# A nanobody against an RNA methyltransferase, edit by edit

The target is an RNA methyltransferase from Chloroflexota, possibly just one domain of it. The site combines an acidic stretch of helix with nearby loops.

Target sequence: MITSPSNPKIQYVRALARRRTRQRERRFIAEGVRLLEEALRAGTVPALVFFTGSVGTAARGRALLAELRERGVPTLRVSDAVMRAMSDTQTPQGILAVLPFPQIAPPPDPSLLLIVDGMRDPGNLGTLLRTAEAAGVQEVFLAPGTVDLYNPKVVRGAMGAHFRLPIRAQDWAEIADAASGMQVLLADVRGEQVYDGVDWRVPSALIVGGEAEGASVRARELAVTRVSIPMRGGTESLNAAVAAAIILFEAARQRRLASRGGAASSRGA

Starting nanobody: EVQLVESGGGLVQAGESLRLSCAASGSISGFHRVGWYRQPPGKQREGVAAIRASGKINYAESVKGRFAISKANAKNTVYLQMNSLRPEDTAVYYCKVILSSGIYWGQGTQVTVSS

Here is the predicted structure of the unmutated complex.
Amino acid sequence: MITSPSNPKIQYVRALARRRTRQRERRFIAEGVRLLEEALRAGTVPALVFFTGSVGTAARGRALLAELRERGVPTLRVSDAVMRAMSDTQTPQGILAVLPFPQIAPPPDPSLLLIVDGMRDPGNLGTLLRTAEAAGVQEVFLAPGTVDLYNPKVVRGAMGAHFRLPIRAQDWAEIADAASGMQVLLADVRGEQVYDGVDWRVPSALIVGGEAEGASVRARELAVTRVSIPMRGGTESLNAAVAAAIILFEAARQRRLASRGGAASSRGA
Amino acid sequence: EVQLVESGGGLVQAGESLRLSCAASGSISGFHRVGWYRQPPGKQREGVAAIRASGKINYAESVKGRFAISKANAKNTVYLQMNSLRPEDTAVYYCKVILSSGIYWGQGTQVTVSS
Repeated sequence: MITSPSNPKIQYVRALARRRTRQRERRFIAEGVRLLEEALRAGTVPALVFFTGSVGTAARGRALLAELRERGVPTLRVSDAVMRAMSDTQTPQGILAVLPFPQIAPPPDPSLLLIVDGMRDPGNLGTLLRTAEAAGVQEVFLAPGTVDLYNPKVVRGAMGAHFRLPIRAQDWAEIADAASGMQVLLADVRGEQVYDGVDWRVPSALIVGGEAEGASVRARELAVTRVSIPMRGGTESLNAAVAAAIILFEAARQRRLASRGGAASSRGA
Repeated sequence: EVQLVESGGGLVQAGESLRLSCAASGSISGFHRVGWYRQPPGKQREGVAAIRASGKINYAESVKGRFAISKANAKNTVYLQMNSLRPEDTAVYYCKVILSSGIYWGQGTQVTVSS
């Protein structure tokens, strides 16, 4: 059992709190039994796992530890104090893993993209990624200025989307190429088109801007239409992740209905 | 208006190869995206391979390393080379081209892979 925060492996985990270290190592931190189960199910195998005795008190935690050991994953018991020193939260979940960056291929011809332009709040990004996966977004691009994908708060908030959703930090040239020939829509409170009047069954990309300044010049140049959500009363704007969720689930609704109604839009349009 | 005509489908044994062709009635040199889709029996149409305007190529994981997409500019033709075919590759295969003028689909060609 590791009882000292000075242990080299513990110092390695703590160093991964820094973006520069994560990028150099191409590794990040995930915490919790459920999140690690999601990683294993998706084929992302931890390089190293740390746990406290509390994980062994439930059958689910014991099963996870047994699976990790069966796969040959270094699985190390630590004191509660050492777990607290490594954890991003004040109430650690008793298990923590060092994971490689997932390698998830998008479909070859994606038809629903999300472009995140300069979003800096890790809570917003985590929620947005979770929402994008749930709505059937096929690839996510993080444009310059967006918070690091592997920020611990993003990882926690995304609830396993990192392991199933293709997410790439890219420059605008690559983003423009990926969205070439698509209907590119910018979420904007003053948008000239109401979001539910858009035909989301055609290949589409949604741009969601940052919290303070909204969309960058490059995002506005790429978008062909700005879309809005009608509001009542004095409410002028919604949280960026909430607005995106409303728009993406309208897209999901239309696309679900098209698949039930047959293939006419996918064959003739 | 662009019309797309697929050819090269048929019945083959597992492990064999086929080459699909998609001939366009007009120039596709200005494409945004060209690709192949397939519809397995009783399933929804799924993407197989695509070429972006930049020349970047993407494959479905299930065909990566076995299939190769290419385009012959002078012939306005898109190809899909399918090697090491498996019974699960059985499907109707469709060509798709995205141009500034719109999205165009071929009529489809049947590929059947017997075990």

All structures and outcomes here are computed, not measured.

At the start, the nanobody's CDR2 loop faces the target helix: Arg52, Ser54 and Lys56 between them engage the target's Glu174 and Asp177. The binder's Arg33, Tyr37 and Lys96 surround target Asp109, while its His32 rests against target Ser180 and Gly181. Each mutant is built on the incumbent, the best nanobody so far, and compared with it.

## Around the target's Asp177 and Gly181

When A53S is introduced into the starting design, predicted binding declines sharply. Ala53 in CDR2 only grazes target Asp177, yet adding a hydroxyl leaves the nanobody without a reliable placement. That faint contact does not explain the loss.

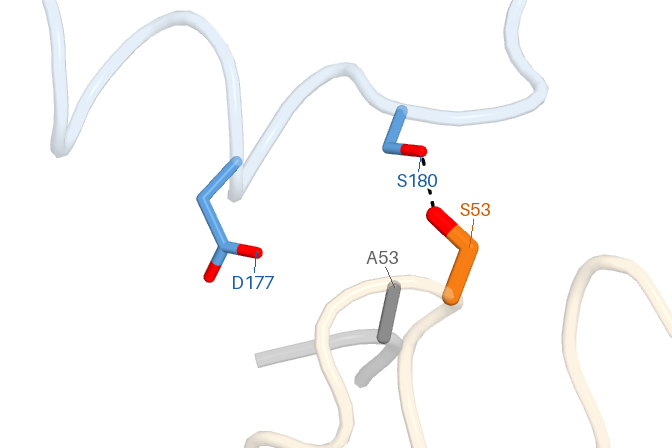
A53S beside target Asp177 and Ser180, with the old side chain gray, the new one orange and target residues blue. Dashes in these pictures mark polar contacts in a single prediction; the text follows the consensus of the predictions, so the two can differ.

Given I98M, the mutant is expected to surpass the incumbent in binding. Ile98 in CDR3 hardly reaches target Gly181, whereas methionine lies against both Gly181 and Pro203. Its longer, flexible side chain probably fits this nonpolar patch better. I98M is carried forward.

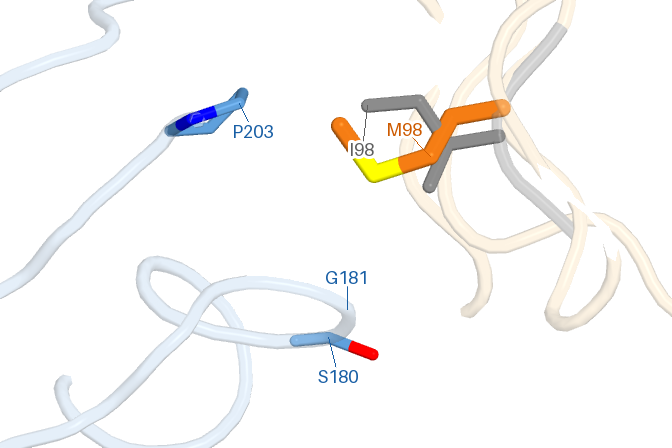
I98M with target Ser180, Gly181 and Pro203.

The S54N mutant is predicted to bind far more loosely than the incumbent. Ser54 hydrogen-bonds to target Asp177, but with asparagine no convincing complex forms. An amide can also donate a hydrogen bond, so serine's particular geometry may matter.

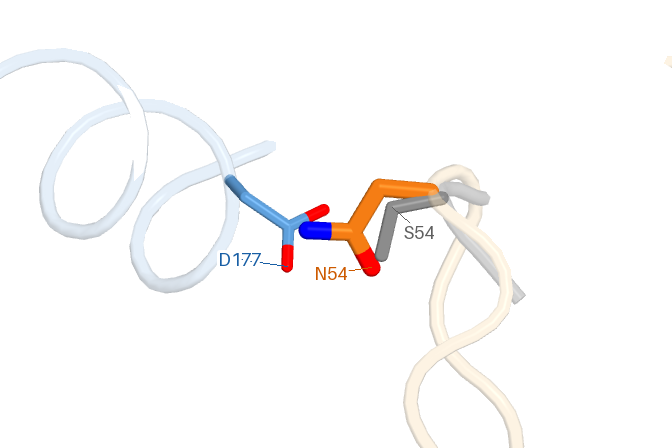
S54N overlaid on the earlier pose, beside target Asp177.

## Arg33 and the target's Asp109

When R33K, S54D and I103Y enter together, modelled binding falls steeply, and the pose becomes uncertain. Arg33 in CDR1 normally forms a salt bridge with target Asp109 and a hydrogen bond to the target's Ala178 backbone, while Ile103 in CDR3 meets target Pro203. Lysine has less hydrogen-bonding reach, and Asp54 could repel target Asp177, but the effects cannot be separated.

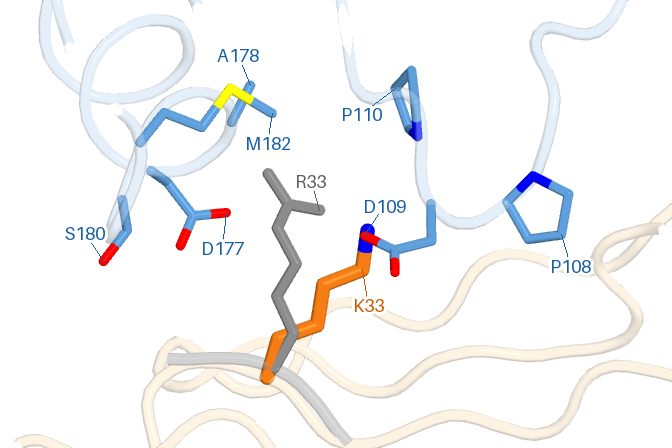
R33K overlaid on the earlier pose, near target Asp109 and Ala178.

Given R33T, S54T and I103T, binding is expected to fall far short of the incumbent's. The nanobody docks differently: Thr33 touches target Asp109 without a charge to pair with it, Thr54 leaves target Asp177, and Thr103 finds no lasting partner.

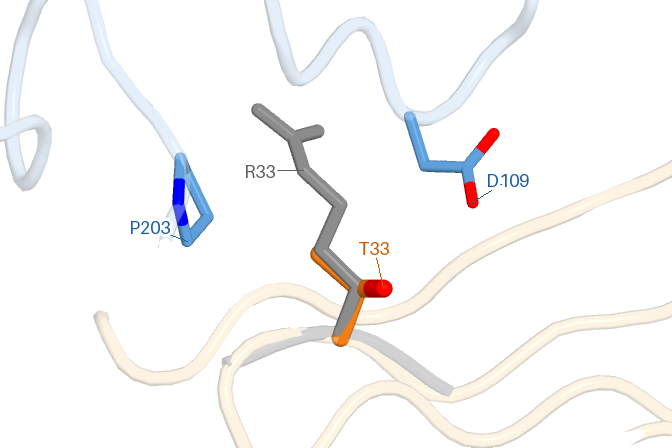
R33T near target Asp109 and Pro203, with the old binder overlaid on the new pose.

R33A alone gives a predicted binder looser than the incumbent. Alanine loses the salt bridge to target Asp109 and the backbone bond to target Ala178. The nanobody shifts, pulling its His32 off target Ser180 and Gly181. New contacts, including a salt bridge from Lys56 to target Asp177, apparently cannot compensate, which suggests that Arg33 helps set the pose.

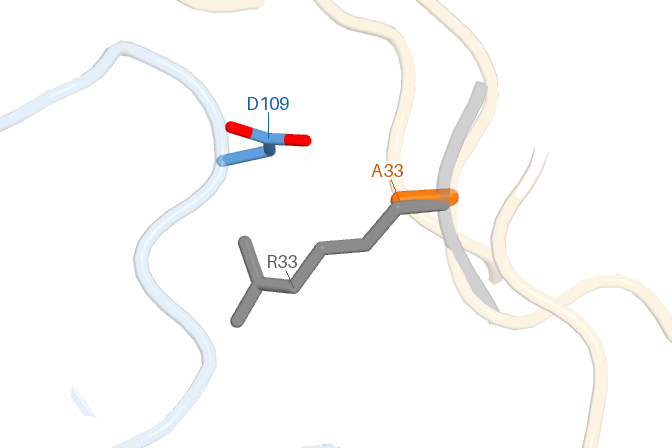
R33A beside target Asp109, with the old binder overlaid on the new pose.

## CDR2, from the target helix to Pro108

When R52F, S54T and Y104D are introduced, predicted binding drops heavily. Phenylalanine cannot reproduce Arg52's salt bridges to target Glu174 and Asp177, and Thr54 touches that aspartate without serine's hydrogen bond. CDR3 position 104 has no stable contact either way. The lost polar bonds are a plausible cause.

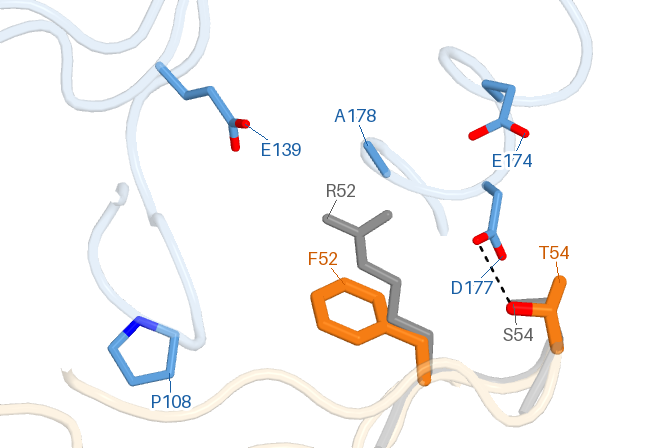
R52F and S54T near target Glu174, Asp177 and Ala178.

Given A50V, R52K and S54D, the mutant is expected to trail the incumbent badly, and its placement is unresolved. Valine adds bulk where Ala50 meets target Pro108. Lysine preserves the charge at 52, but Asp54 would bring a negative charge to an already acidic helix.

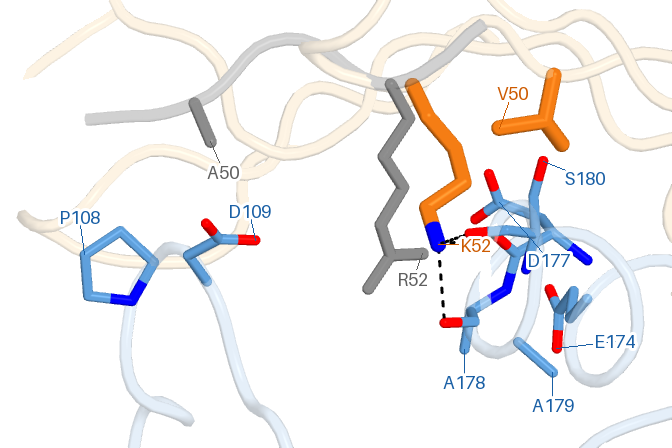
R52K and A50V near target Pro108, Glu174 and Asp177.

For S54R, Y59T and I103L, the prediction is much looser binding. The edits remove the hydroxyl bonded to target Asp177, shrink a residue that brushes target Pro108, and reshape the one against target Pro203. Without a dependable structure, the cause stays open.

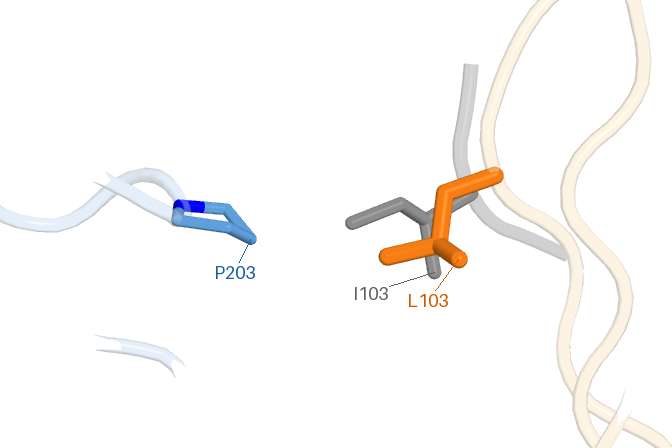
I103L overlaid on the earlier pose, beside target Pro203.

## The target loops at Gly181 and Pro108

When H32Q, A50F and Y59W are introduced, predicted binding holds about steady, and the incumbent stays. Gln32 in CDR1 still touches target Gly181 but gives up histidine's hydrogen bonds to Ser180 and the Gly181 backbone. Phe50 spreads across target Pro108 and Asp109, while Trp59 only skims Pro108. Elsewhere, binder Ala60 leaves that proline and Arg33 gains a bond to the target's Pro110 backbone, so gains and losses may cancel.

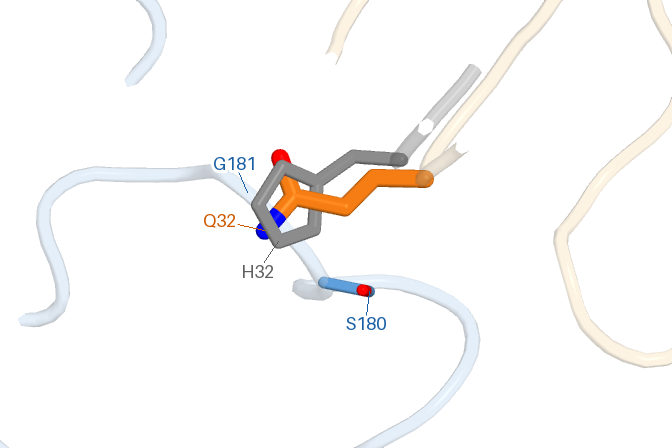
H32Q with target Ser180 and Gly181.

Given S54Y, M98V and Y104W, expected binding is far below the incumbent's, with no trustworthy pose. A bulky ring replaces serine at target Asp177, and valine probably lacks methionine's reach to target Gly181 and Pro203. Tyr104 has no persistent contact to lose.

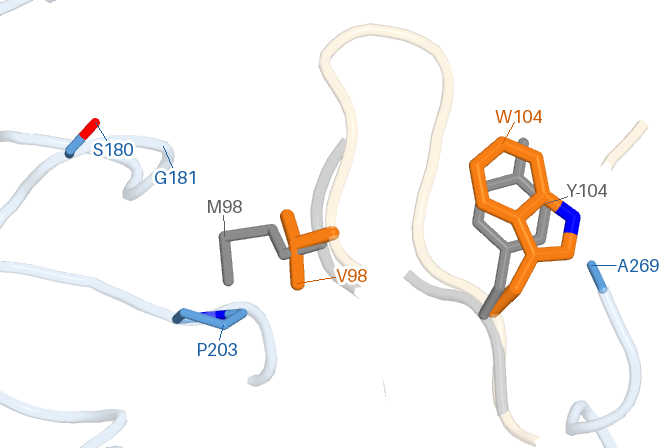
M98V and Y104W overlaid on the earlier pose, with target Gly181, Pro203 and Ala269.

The mutant carrying H32Q, A50L and Y104V is modelled as a much looser binder. Gln32 again loses histidine's hydrogen bonds, Leu50 covers target Pro108 and Asp109, and Val104 stays unengaged. These contacts resemble those of the tolerated H32Q combination, so they do not explain the drop.

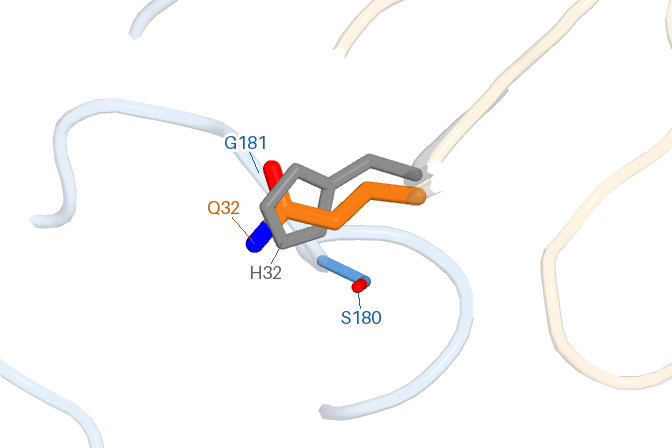
H32Q beside target Ser180 and Gly181.

## CDR1 and CDR2 across the acidic surface

When R33Y, R52Q and K56G are introduced, computed binding declines severely, and no clear docking emerges. Each edit removes a positive charge paired with target Asp109, Glu174 or Asp177, which points to charge complementarity as a foundation of this interface.

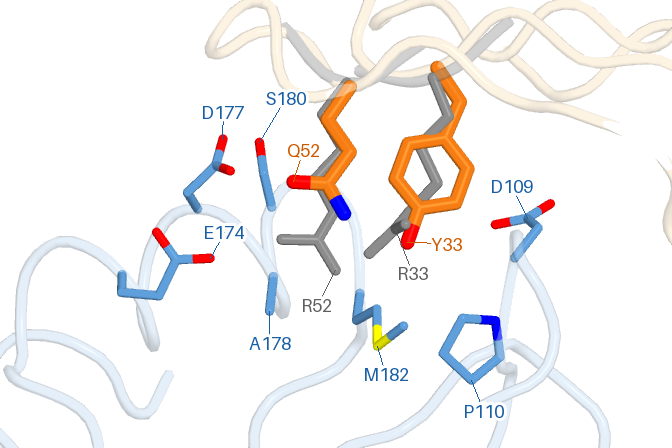
R33Y and R52Q overlaid on the earlier pose, near target Asp109, Glu174 and Asp177.

Given A50G, R52Q and N58D, the mutant is expected to bind far less well, and it cannot be placed reliably. Ala50 and Asn58 normally flank target Pro108. Neutralizing Arg52 while adding an aspartate probably suits this acidic site poorly.

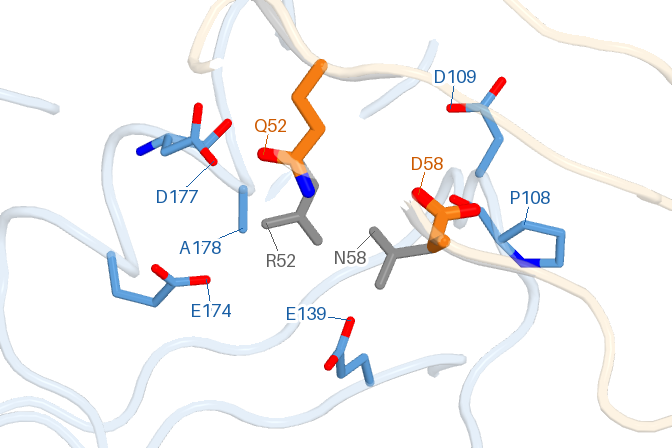
R52Q and N58D overlaid on the earlier pose, near target Pro108, Glu174 and Asp177.

With H32F, A50P and S54I, the forecast is a far looser binder with no settled pose. Phe32 and Ile54 cannot make the side-chain hydrogen bonds to target Ser180 and Asp177, and proline may distort the binder strand beside target Pro108.

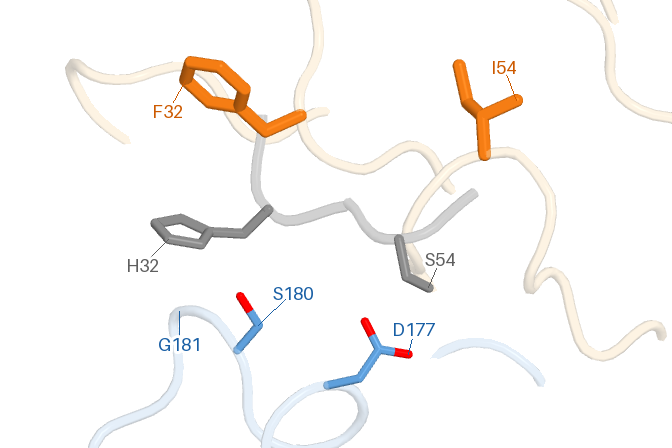
H32F and S54I overlaid on the earlier pose, with target Asp177, Ser180 and Gly181.

When N58S, Y59F and Y104I are introduced, predicted binding improves, and all three join the incumbent. In CDR2, Ser58 sits against target Pro108 as asparagine did, and Phe59 grazes it as tyrosine did. Ile104 has no regular partner, and binder Ala50 loses its contact with that proline. The contacts neither explain the gain nor single out an edit.

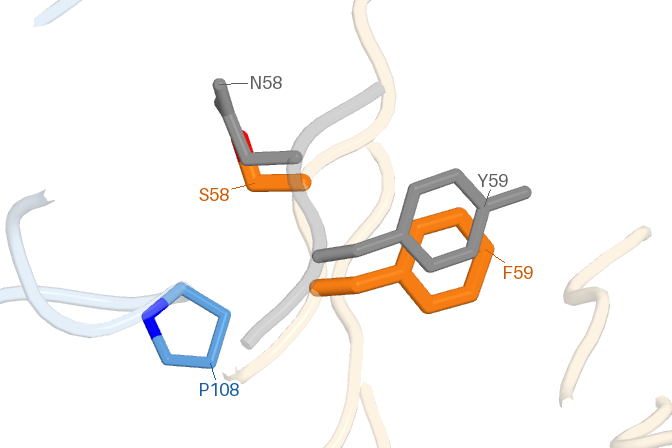
N58S and Y59F beside target Pro108.

Given S54R, the mutant is expected to fall short of this new incumbent. Arginine lies against target Asp177, but loses serine's hydrogen bond and forms no salt bridge in return. An opposite charge nearby seems insufficient without suitable geometry.

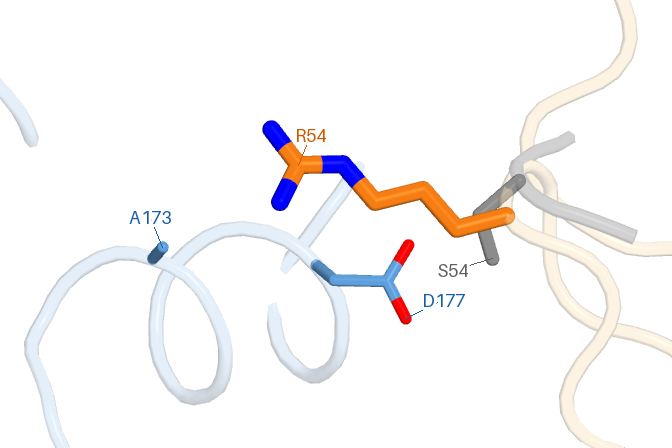
S54R with target Ala173 and Asp177.

## The whole interface

The best design carries I98M, N58S, Y59F and Y104I. It is predicted to bind far better than the start, with a confidently modelled interface.

Final nanobody: EVQLVESGGGLVQAGESLRLSCAASGSISGFHRVGWYRQPPGKQREGVAAIRASGKISFAESVKGRFAISKANAKNTVYLQMNSLRPEDTAVYYCKVMLSSGIIWGQGTQVTVSS

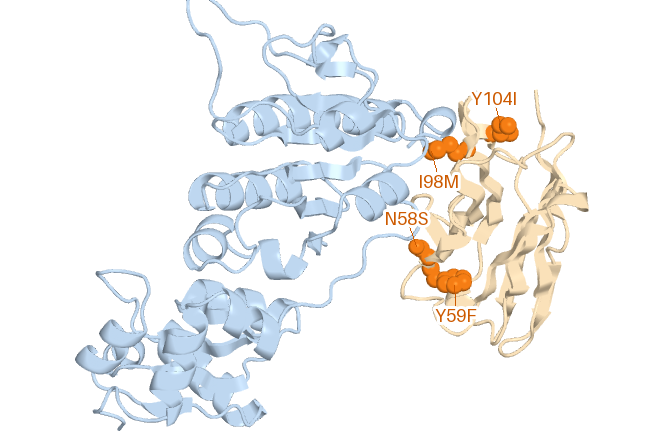
The final complex, with the target pale blue, the binder pale orange and side chains that differ from the start as orange spheres.

The predictions favor positive side chains positioned to pair with the target's acids: binder Arg33 and Lys96 at Asp109, supported by a hydrogen-bonding Tyr37, and binder Arg52 and Lys56 along the helix bearing Glu174 and Asp177. They also favor serine at 54, hydrogen-bonded to target Asp177. Every mutant replacing it fares worse, though only asparagine and arginine are tested alone.

Around that polar core, the models prefer nonpolar Met98 and Ile103 against target Pro203, with the methionine also covering Gly181. Binder positions 32, 50, 58, 59 and 104 accept some changes, depending on the combination. The predictions argue against stripping the positive charges, adding acids to CDR2, or assuming that an edit as small as A53S is harmless.